# Minibinder design against a transposase

The target is a transposase, an enzyme that moves DNA segments, or possibly one domain of it. The site combines a helical face, a stretch of strand and nearby loops, and is rich in arginine. The binder is a helical protein of 78 residues.

Target sequence: MEKIKLGPDHYRYVDELDPKGLEVTCKKYVVIGETEQCWYILEEFHNDLFGGAHREANLKKYRKRVLKEGGEHGRRFAYTDKALALRSYKQRKSWQMRHAQLSLERAQAAIAYFGDTKTESTVPPDHLMVPCEYIQAMNWSEC

Starting binder: QSLDDFSDEVQERFSEVADYYWNNPDALFAGNSASSELFGFSEEEFRELRELFLEYFVEDDDGLGYRIARIVENVMER

A model of the two together, with the target as the first chain:
Amino acid sequence: MEKIKLGPDHYRYVDELDPKGLEVTCKKYVVIGETEQCWYILEEFHNDLFGGAHREANLKKYRKRVLKEGGEHGRRFAYTDKALALRSYKQRKSWQMRHAQLSLERAQAAIAYFGDTKTESTVPPDHLMVPCEYIQAMNWSEC
Amino acid sequence: QSLDDFSDEVQERFSEVADYYWNNPDALFAGNSASSELFGFSEEEFRELRELFLEYFVEDDDGLGYRIARIVENVMER
């Protein structure tokens, strides 16, 4: 049977560390099903690969559900517009930077506080509080 | 386990919550007063949600989505 397009293609930019640098690629997802409000999508590579007796189990395991509406301003796993997909990738990297900054500050605060504080005894305490000024990524004035 | 295991109502609420923080990242790095007024999260729930969303927005992990959706479902049911 000829291939019938069940819905719009979707796109997601992803990356991978490589010895040559950061490789960024645009993955293509094809629609494999739908509800009234959602597309079910699968990466084109997987859709070409999956067949035979295991097809249904593989589709259920790897498919993604994406809302049909709201992608212009909302977060989606993938987008029908490559420009929105790229915008989303950049926004995921912005989130990655915020998460990494908080994680780094937490680790640095813990190490610095123990490095500055010598125990008065040979037994480490069960509980310590690192002062909040060691964490600059949080907005403590509004907590 | 994934977000697909939840009812359509929970999944819609999850999307509303996720879109809010996605577009208002500073709300995750502040106190929970806005989150409590908009969504009803307790302080303990909000602190857990912060950790989960920080990873979820980067990786789209099904397990993280499930854990967030569970919290959202619990608030919807009370």
């Amino acid at each position: 049977m000829e291939k019938i397009k069940l819905g719009p293609d979707h796109y997601r930019y992803v990356d991978e560390l490589d010895p040559k640098g950061l490789e960024v690629t645009c993955k293509k997802y094809v629609v494999i099903g739908e509800t009234e409000q959602c597309w079910y999508i699968l990466e084109e590579f997987h859709n070409d690969l999956f067949g035979g007796a295991h097809r249904e189990a593989n589709l259920k395991k790897y498919r993604k559900r994406v809302l049909k509406e709201g992608g212009e301003h909302g977060r989606r796993f993938a987008y029908t517009d490559k420009a929105l997909a790229l915008r989303s990738y950049k926004q995921r990297k912005s989130w990655q930077m915020r998460h990494a900054q908080l994680s780094l500050e937490r680790a640095q605060a813990a190490i610095a506080y123990f490095g500055d504080t010598k125990t008065e005894s040979t037994v480490p305490p069960d509980h310590l509080m690192v002062p909040c000024e060691y964490i600059q990524a949080m907005n403590w004035s509004e907590c | 386990q994934s977000l697909d295991d939840f009812s359509d109502e929970v999944q819609e609420r999850f999307s509303e919550v996720a879109d809010y923080y996605w577009n208002n990242p500073d709300a995750l790095f502040a106190g929970n007063s806005a989150s409590s007024e908009l969504f009803g999260f307790s302080e303990e729930e909000f602190r857990e949600l912060r950790e989960l969303f920080l990873e979820y927005f980067v990786e789209d992990d099904d397990g993280l989505g499930y854990r967030i959706a569970r919290i959202v479902e619990n608030v919807m049911e009370r």

All structures and binding outcomes here are computed, not measured. Each step makes swaps in the binder and is compared with the working design, the best so far.

## 1. D26→E, A30→F, L54→Y, E55→R

The variant ranks far worse. In helix 2, E26 keeps the salt bridge to target R98, while loop residue F30 reaches target M138 and N139. In helix 4, Y54 keeps leucine's partners, but R55 leaves target H99, and binder E51 loses its bridge to target R106. Added positive charge may suit this basic face poorly.

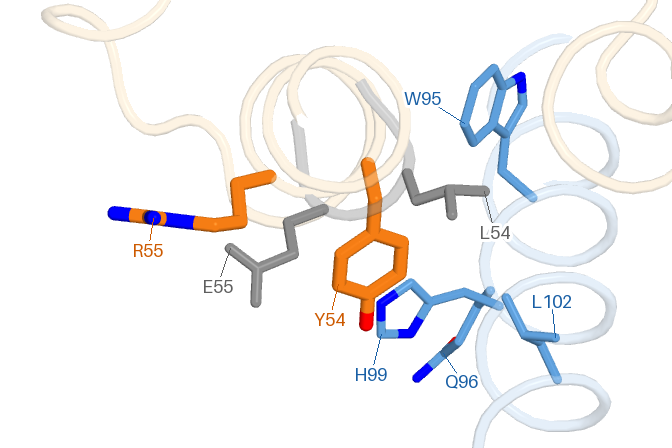
L54→Y and E55→R near target W95, Q96, H99 and L102, with old side chains gray, new ones orange and target residues blue. Here and below, any dashes link polar atoms that lie close in one sampled model; the text follows the consensus of the predictions, so the two can differ.

## 2. P25→D, D62→N

This pair is predicted to be deleterious. In helix 2, D25 trades proline's packing against target R98 for a salt bridge. In helix 5, N62 reduces the bridge with target K64 to a hydrogen bond. Losing that charge pair, or proline's rigidity, may outweigh the new bridge.

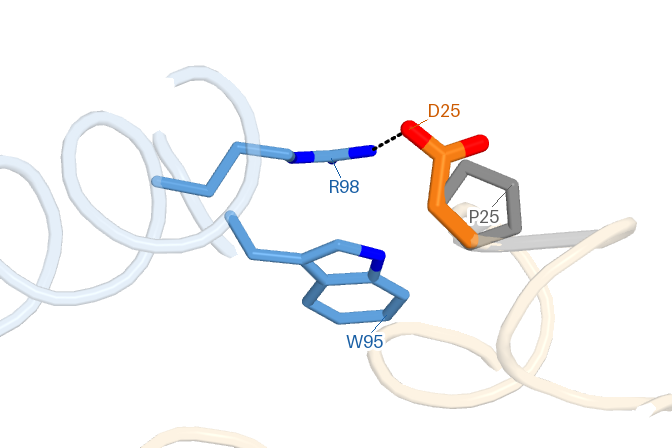
P25→D beside target W95 and R98.

## 3. Y21→A, W22→F, F29→Y, F57→M

The predicted loss is large, and the model cannot place the binder reliably. In helix 1, W22 had lain against target R75, Q91, R92 and W95 and hydrogen-bonded to Q91. Phenylalanine is smaller and lacks the indole NH, making it a plausible cause, but all four swaps alter aromatics near the interface.

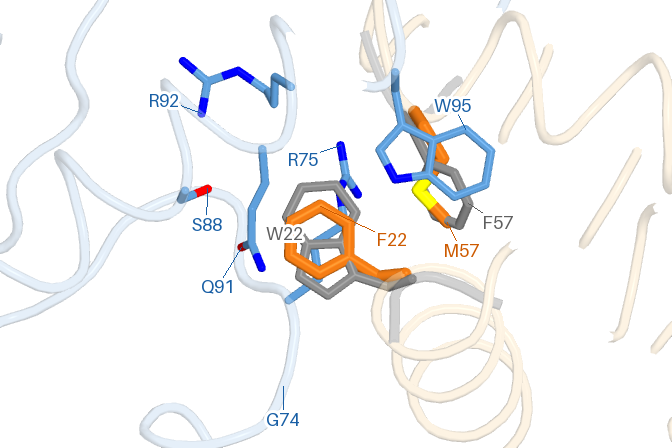
W22→F and F57→M among target R75, Q91, R92 and W95.

## 4. E12→N, P25→M, A30→H, Y56→W

The ranking is essentially unchanged, so the working design stays. N12 gains hydrogen bonds to target Q37 and R65, while M25 keeps target W95 but loses R98. H30 only grazes the target, and W56 rests against target R75 as tyrosine did. Small gains and losses may cancel.

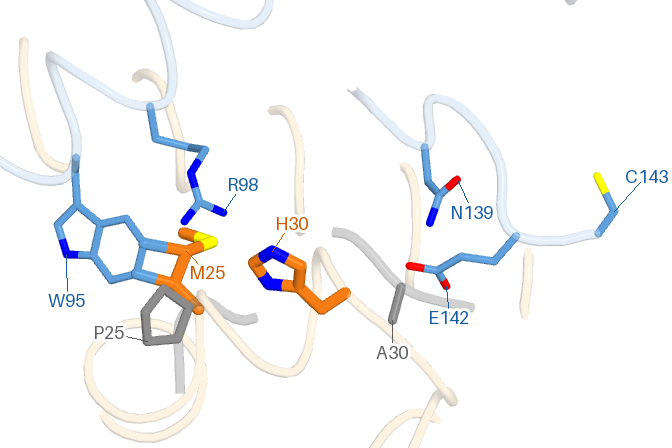
P25→M and A30→H near target W95, R98 and N139.

## 5. F6→V, Q11→F

Computed binding goes up, and this becomes the working design. In helix 1, Q11 had contacted only target R65. F11 gives up that hydrogen bond but spreads across target C38, R65, V66 and L67, a strand surface whose nonpolar parts suit a ring. In the N-terminal loop, binder V6 and L3 gain backbone hydrogen bonds to target R65, and binder D4 meets target Y40 and R63. Both burial and a better-seated loop could contribute.

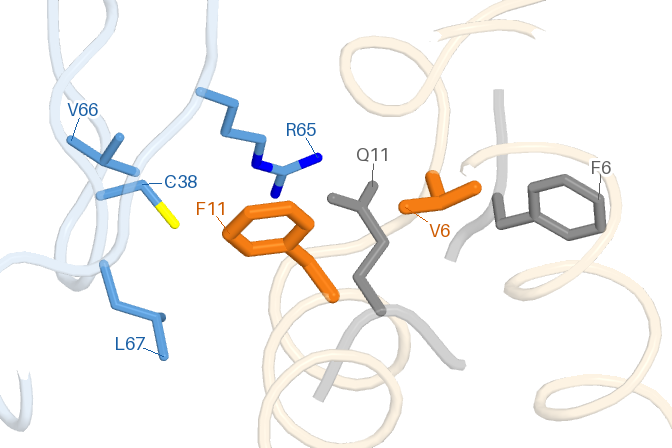
Q11→F and F6→V beside target C38, R65, V66 and L67.

## 6. D5→Y, D8→S, Y56→L, F57→L

These swaps rank much worse. D8, in helix 1, had hydrogen-bonded to target T35 and formed a salt bridge with target R65; the short, uncharged serine does neither. Y5 finds no lasting partner. Both leucines still touch target R75, but tyrosine's hydrogen bond to it is gone. The lost polar contacts and aromatic surface are likely costs.

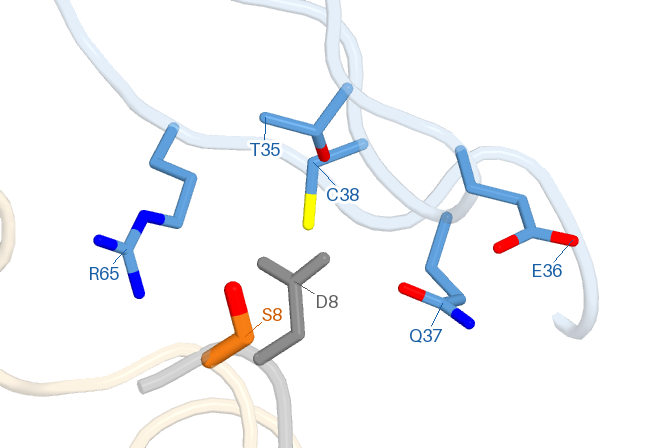
D8→S near target T35, Q37 and R65.

## 7. E12→K, D19→Y, P25→A, D26→G

The result is a predicted loss. D19, in helix 1, had engaged the backbone of target R75 and the charge of R76. Y19 gives up both for contact with target H73 and G74. G26 drops the bridge to target R98, while K12 and A25 change little in their contacts. Removing acids from this basic site probably hurts, and glycine may loosen helix 2.

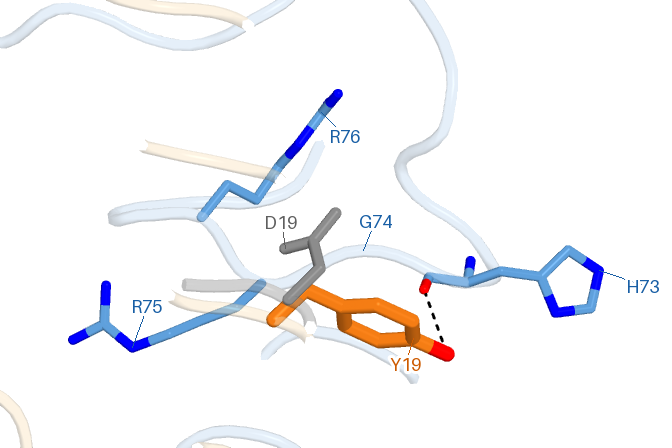
D19→Y at target H73, G74, R75 and R76.

## 8. D19→K, D60→K

Computed binding goes down. K19 touches target H73 and G74 but loses aspartate's polar contacts. Loop residue D60 had bridged target R12 and R75 and touched F77, whereas K60 makes no stable contact. Binder E59 takes over those bridges, apparently without offsetting two charge reversals beside arginines.

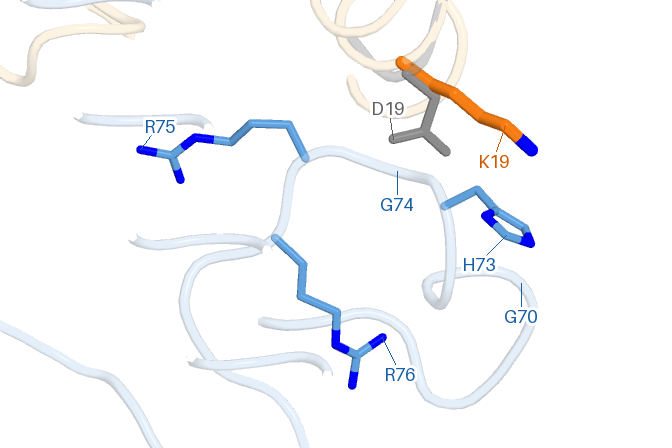
D19→K beside target H73, G74, R75 and R76.

## 9. E12→Q, F29→W, L54→F, V58→L

This set is predicted to be neutral and is not kept. In helix 2, W29 leaves target W95, R98 and L102 for M138, while F54 expands over the vacated surface. L58 shifts from target W95 toward H99, and Q12 settles against target L67. The bulkier ring at 54 may compensate for the displaced one at 29.

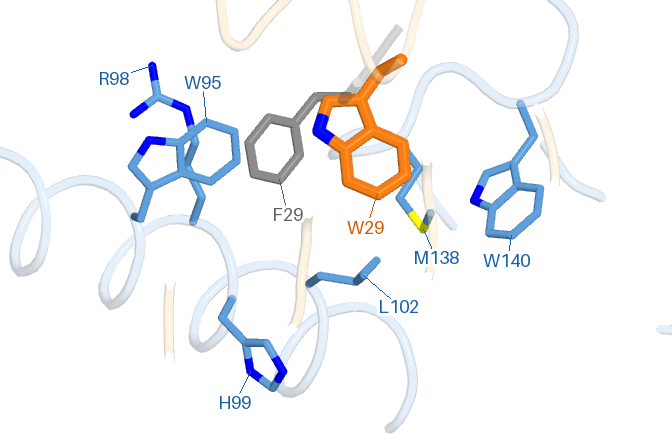
F29→W near target W95, R98, L102 and M138.

## 10. L3→F, S7→P, L54→I, F57→M

The variant ranks better and becomes the working design. M57 keeps phenylalanine's packing with target R75 and W95 and adds a backbone hydrogen bond to R75. Binder Y56 now also bonds to R75 through its backbone, so flexible methionine may let helix 4 sit more snugly. I54 retains only target H99. F3 and P7 leave their contacts with target R65 unchanged, though proline could stiffen the loop. No swap can be credited alone, but methionine at 57 is evidently not enough to explain step 3.

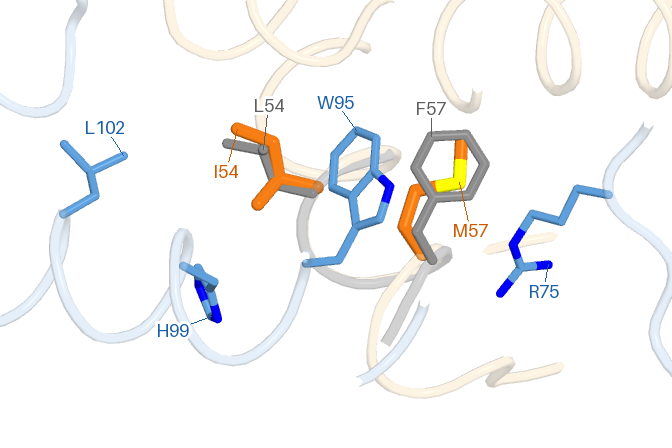
F57→M and L54→I near target R75, W95 and H99.

## 11. D26→H, F29→M, Y56→R, D62→S

Computed binding falls sharply. R56 puts a positive charge beside target R75, where repulsion is likely. H26 trades the bridge to target R98 for contact with W140, and S62 holds target K64 by only a hydrogen bond. M29 loses target H99. The charge changes all run against this site's chemistry.

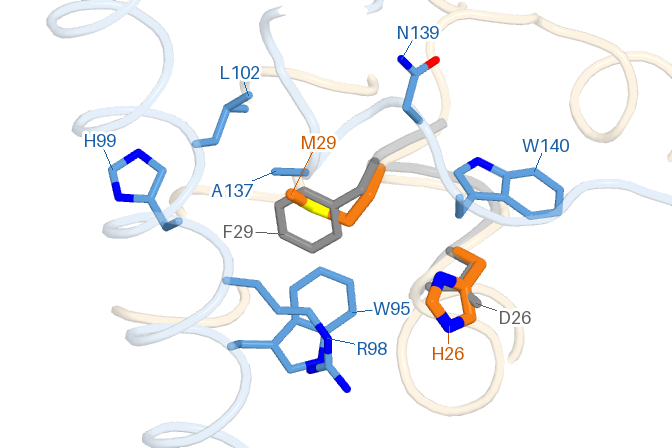
F29→M and D26→H near target W95, R98, H99 and W140.

## 12. N23→F, P25→K

This pair ranks worse. At the end of helix 1, F23 replaces a hydrogen bond to the backbone of target H73 with packing. K25 gains a hydrogen bond to target S94 but brings its charge near R98. Binder W22 also loses a hydrogen bond to target Q91, suggesting that the swaps disturb their neighbor.

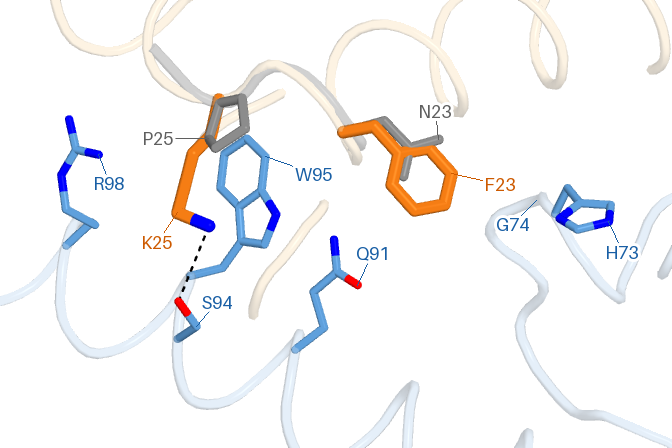
P25→K and N23→F near target H73, S94, W95 and R98.

## 13. F11→Y, N23→S

Computed binding holds level, and neither swap is carried forward. Y11 keeps most of phenylalanine's packing, losing target V66 but hydrogen-bonding to the backbone of R65. S23 only brushes target H73. Either ring appears to fit at 11, and asparagine's hydrogen bond seems dispensable in this combination.

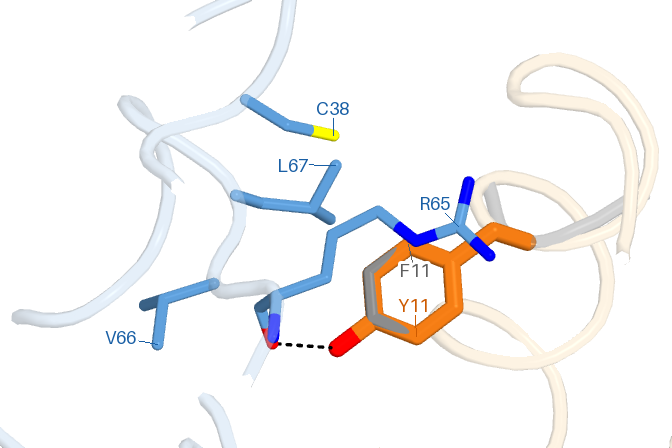
F11→Y against target C38, R65, V66 and L67.

## 14. E12→I, F29→L, I54→F, M57→F

The variant ranks about level, leaving the working design in place. L29 withdraws from target R98, H99 and L102, and F54 covers them, echoing step 9. F57 keeps methionine's packing without its backbone bond, and I12 still touches target Q37. Binder D26 loses its bridge to target R98, so that pair may not be essential.

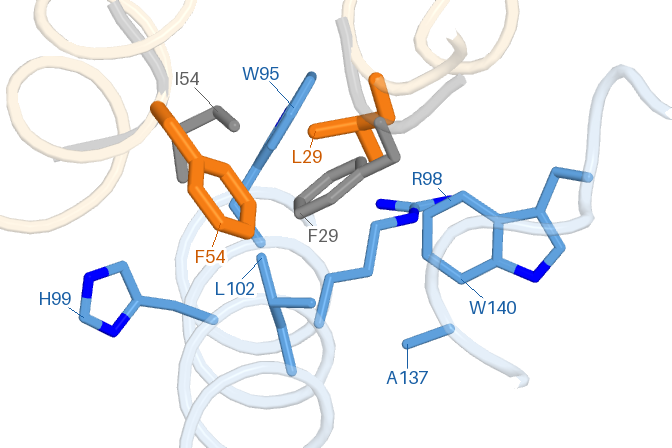
F29→L and I54→F around target W95, R98, H99 and L102.

## 15. D5→E, Y21→Q, P25→L, Y56→W

These swaps are predicted to be strongly deleterious. E5 and Q21 remain peripheral, and L25 still meets target W95. W56 loses the backbone bond to target R75, and binder W22 loses its own to target Q91. These modest changes do not explain so large a drop, especially as W56 was tolerated in step 4. Y21 may support the binder's fold.

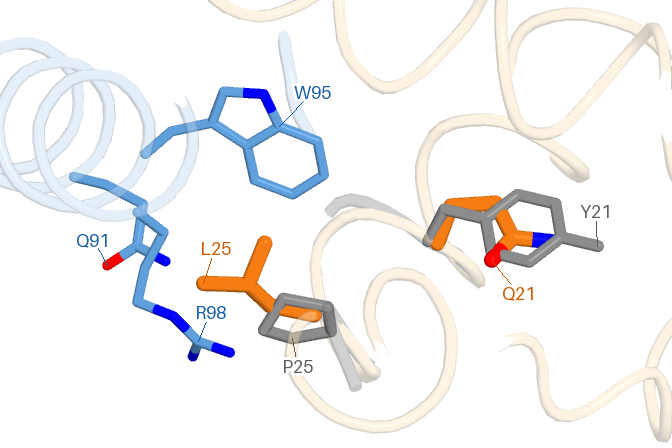
P25→L and Y21→Q near target Q91, W95 and R98.

## 16. E12→R, W22→Y, F29→W, Y56→E

The outcome is a large predicted loss. Y22 loses target S88, R92 and W95 and tryptophan's hydrogen bonds to Q91. E56 gains a salt bridge to target R75, but binder positions 56 and 57 stop packing against it. R12 hydrogen-bonds to target Q37, and W29 keeps phenylalanine's partners. The smaller ring at 22 and the missing one at 56 are the likeliest causes.

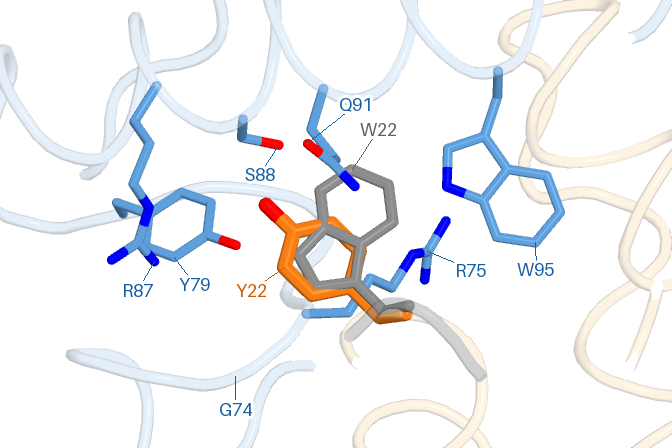
W22→Y among target R75, S88, Q91 and W95.

## What this target wants

The best design comes from step 10 and carries L3→F, F6→V, S7→P, Q11→F, L54→I and F57→M. It ranks better than the start, and its interface is predicted with confidence.

Final binder: QSFDDVPDEVFERFSEVADYYWNNPDALFAGNSASSELFGFSEEEFRELRELFIEYMVEDDDGLGYRIARIVENVMER

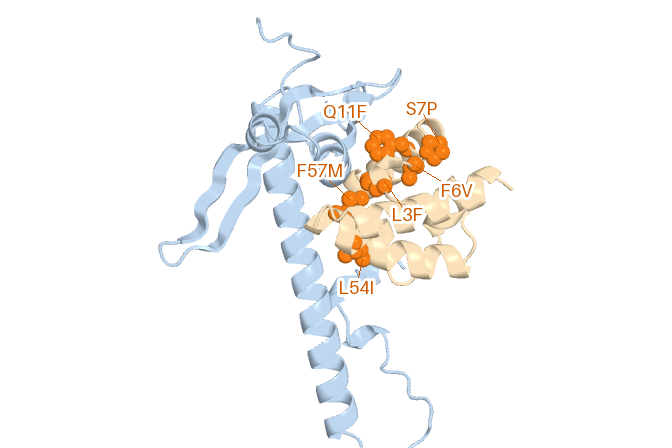
The final complex, with the target pale blue, the binder pale orange and side chains that differ from the start as orange spheres.

The predictions favor tryptophan at binder position 22, between target R75 and the helix bearing Q91 and W95, and phenylalanine or tyrosine at 11, over target C38, R65 and L67. They favor nonpolar cover for target W95 through L102, shared between binder positions 29 and 54. Against target R75, they favor an aromatic at binder position 56 and methionine or phenylalanine at 57. The binder's N-terminal loop holds target R65 through its backbone.

Around these, the predictions favor acids: binder D8 for target R65, D19 for R76, D60 for R12 and R75, D62 for K64 and, less clearly, D26 for R98. They disfavor removing these acids, placing positive charge near target arginines, shrinking binder W22, and replacing binder Y21 or putting a charge at 25 or 56. Because swaps came in groups, each single-position preference remains an inference.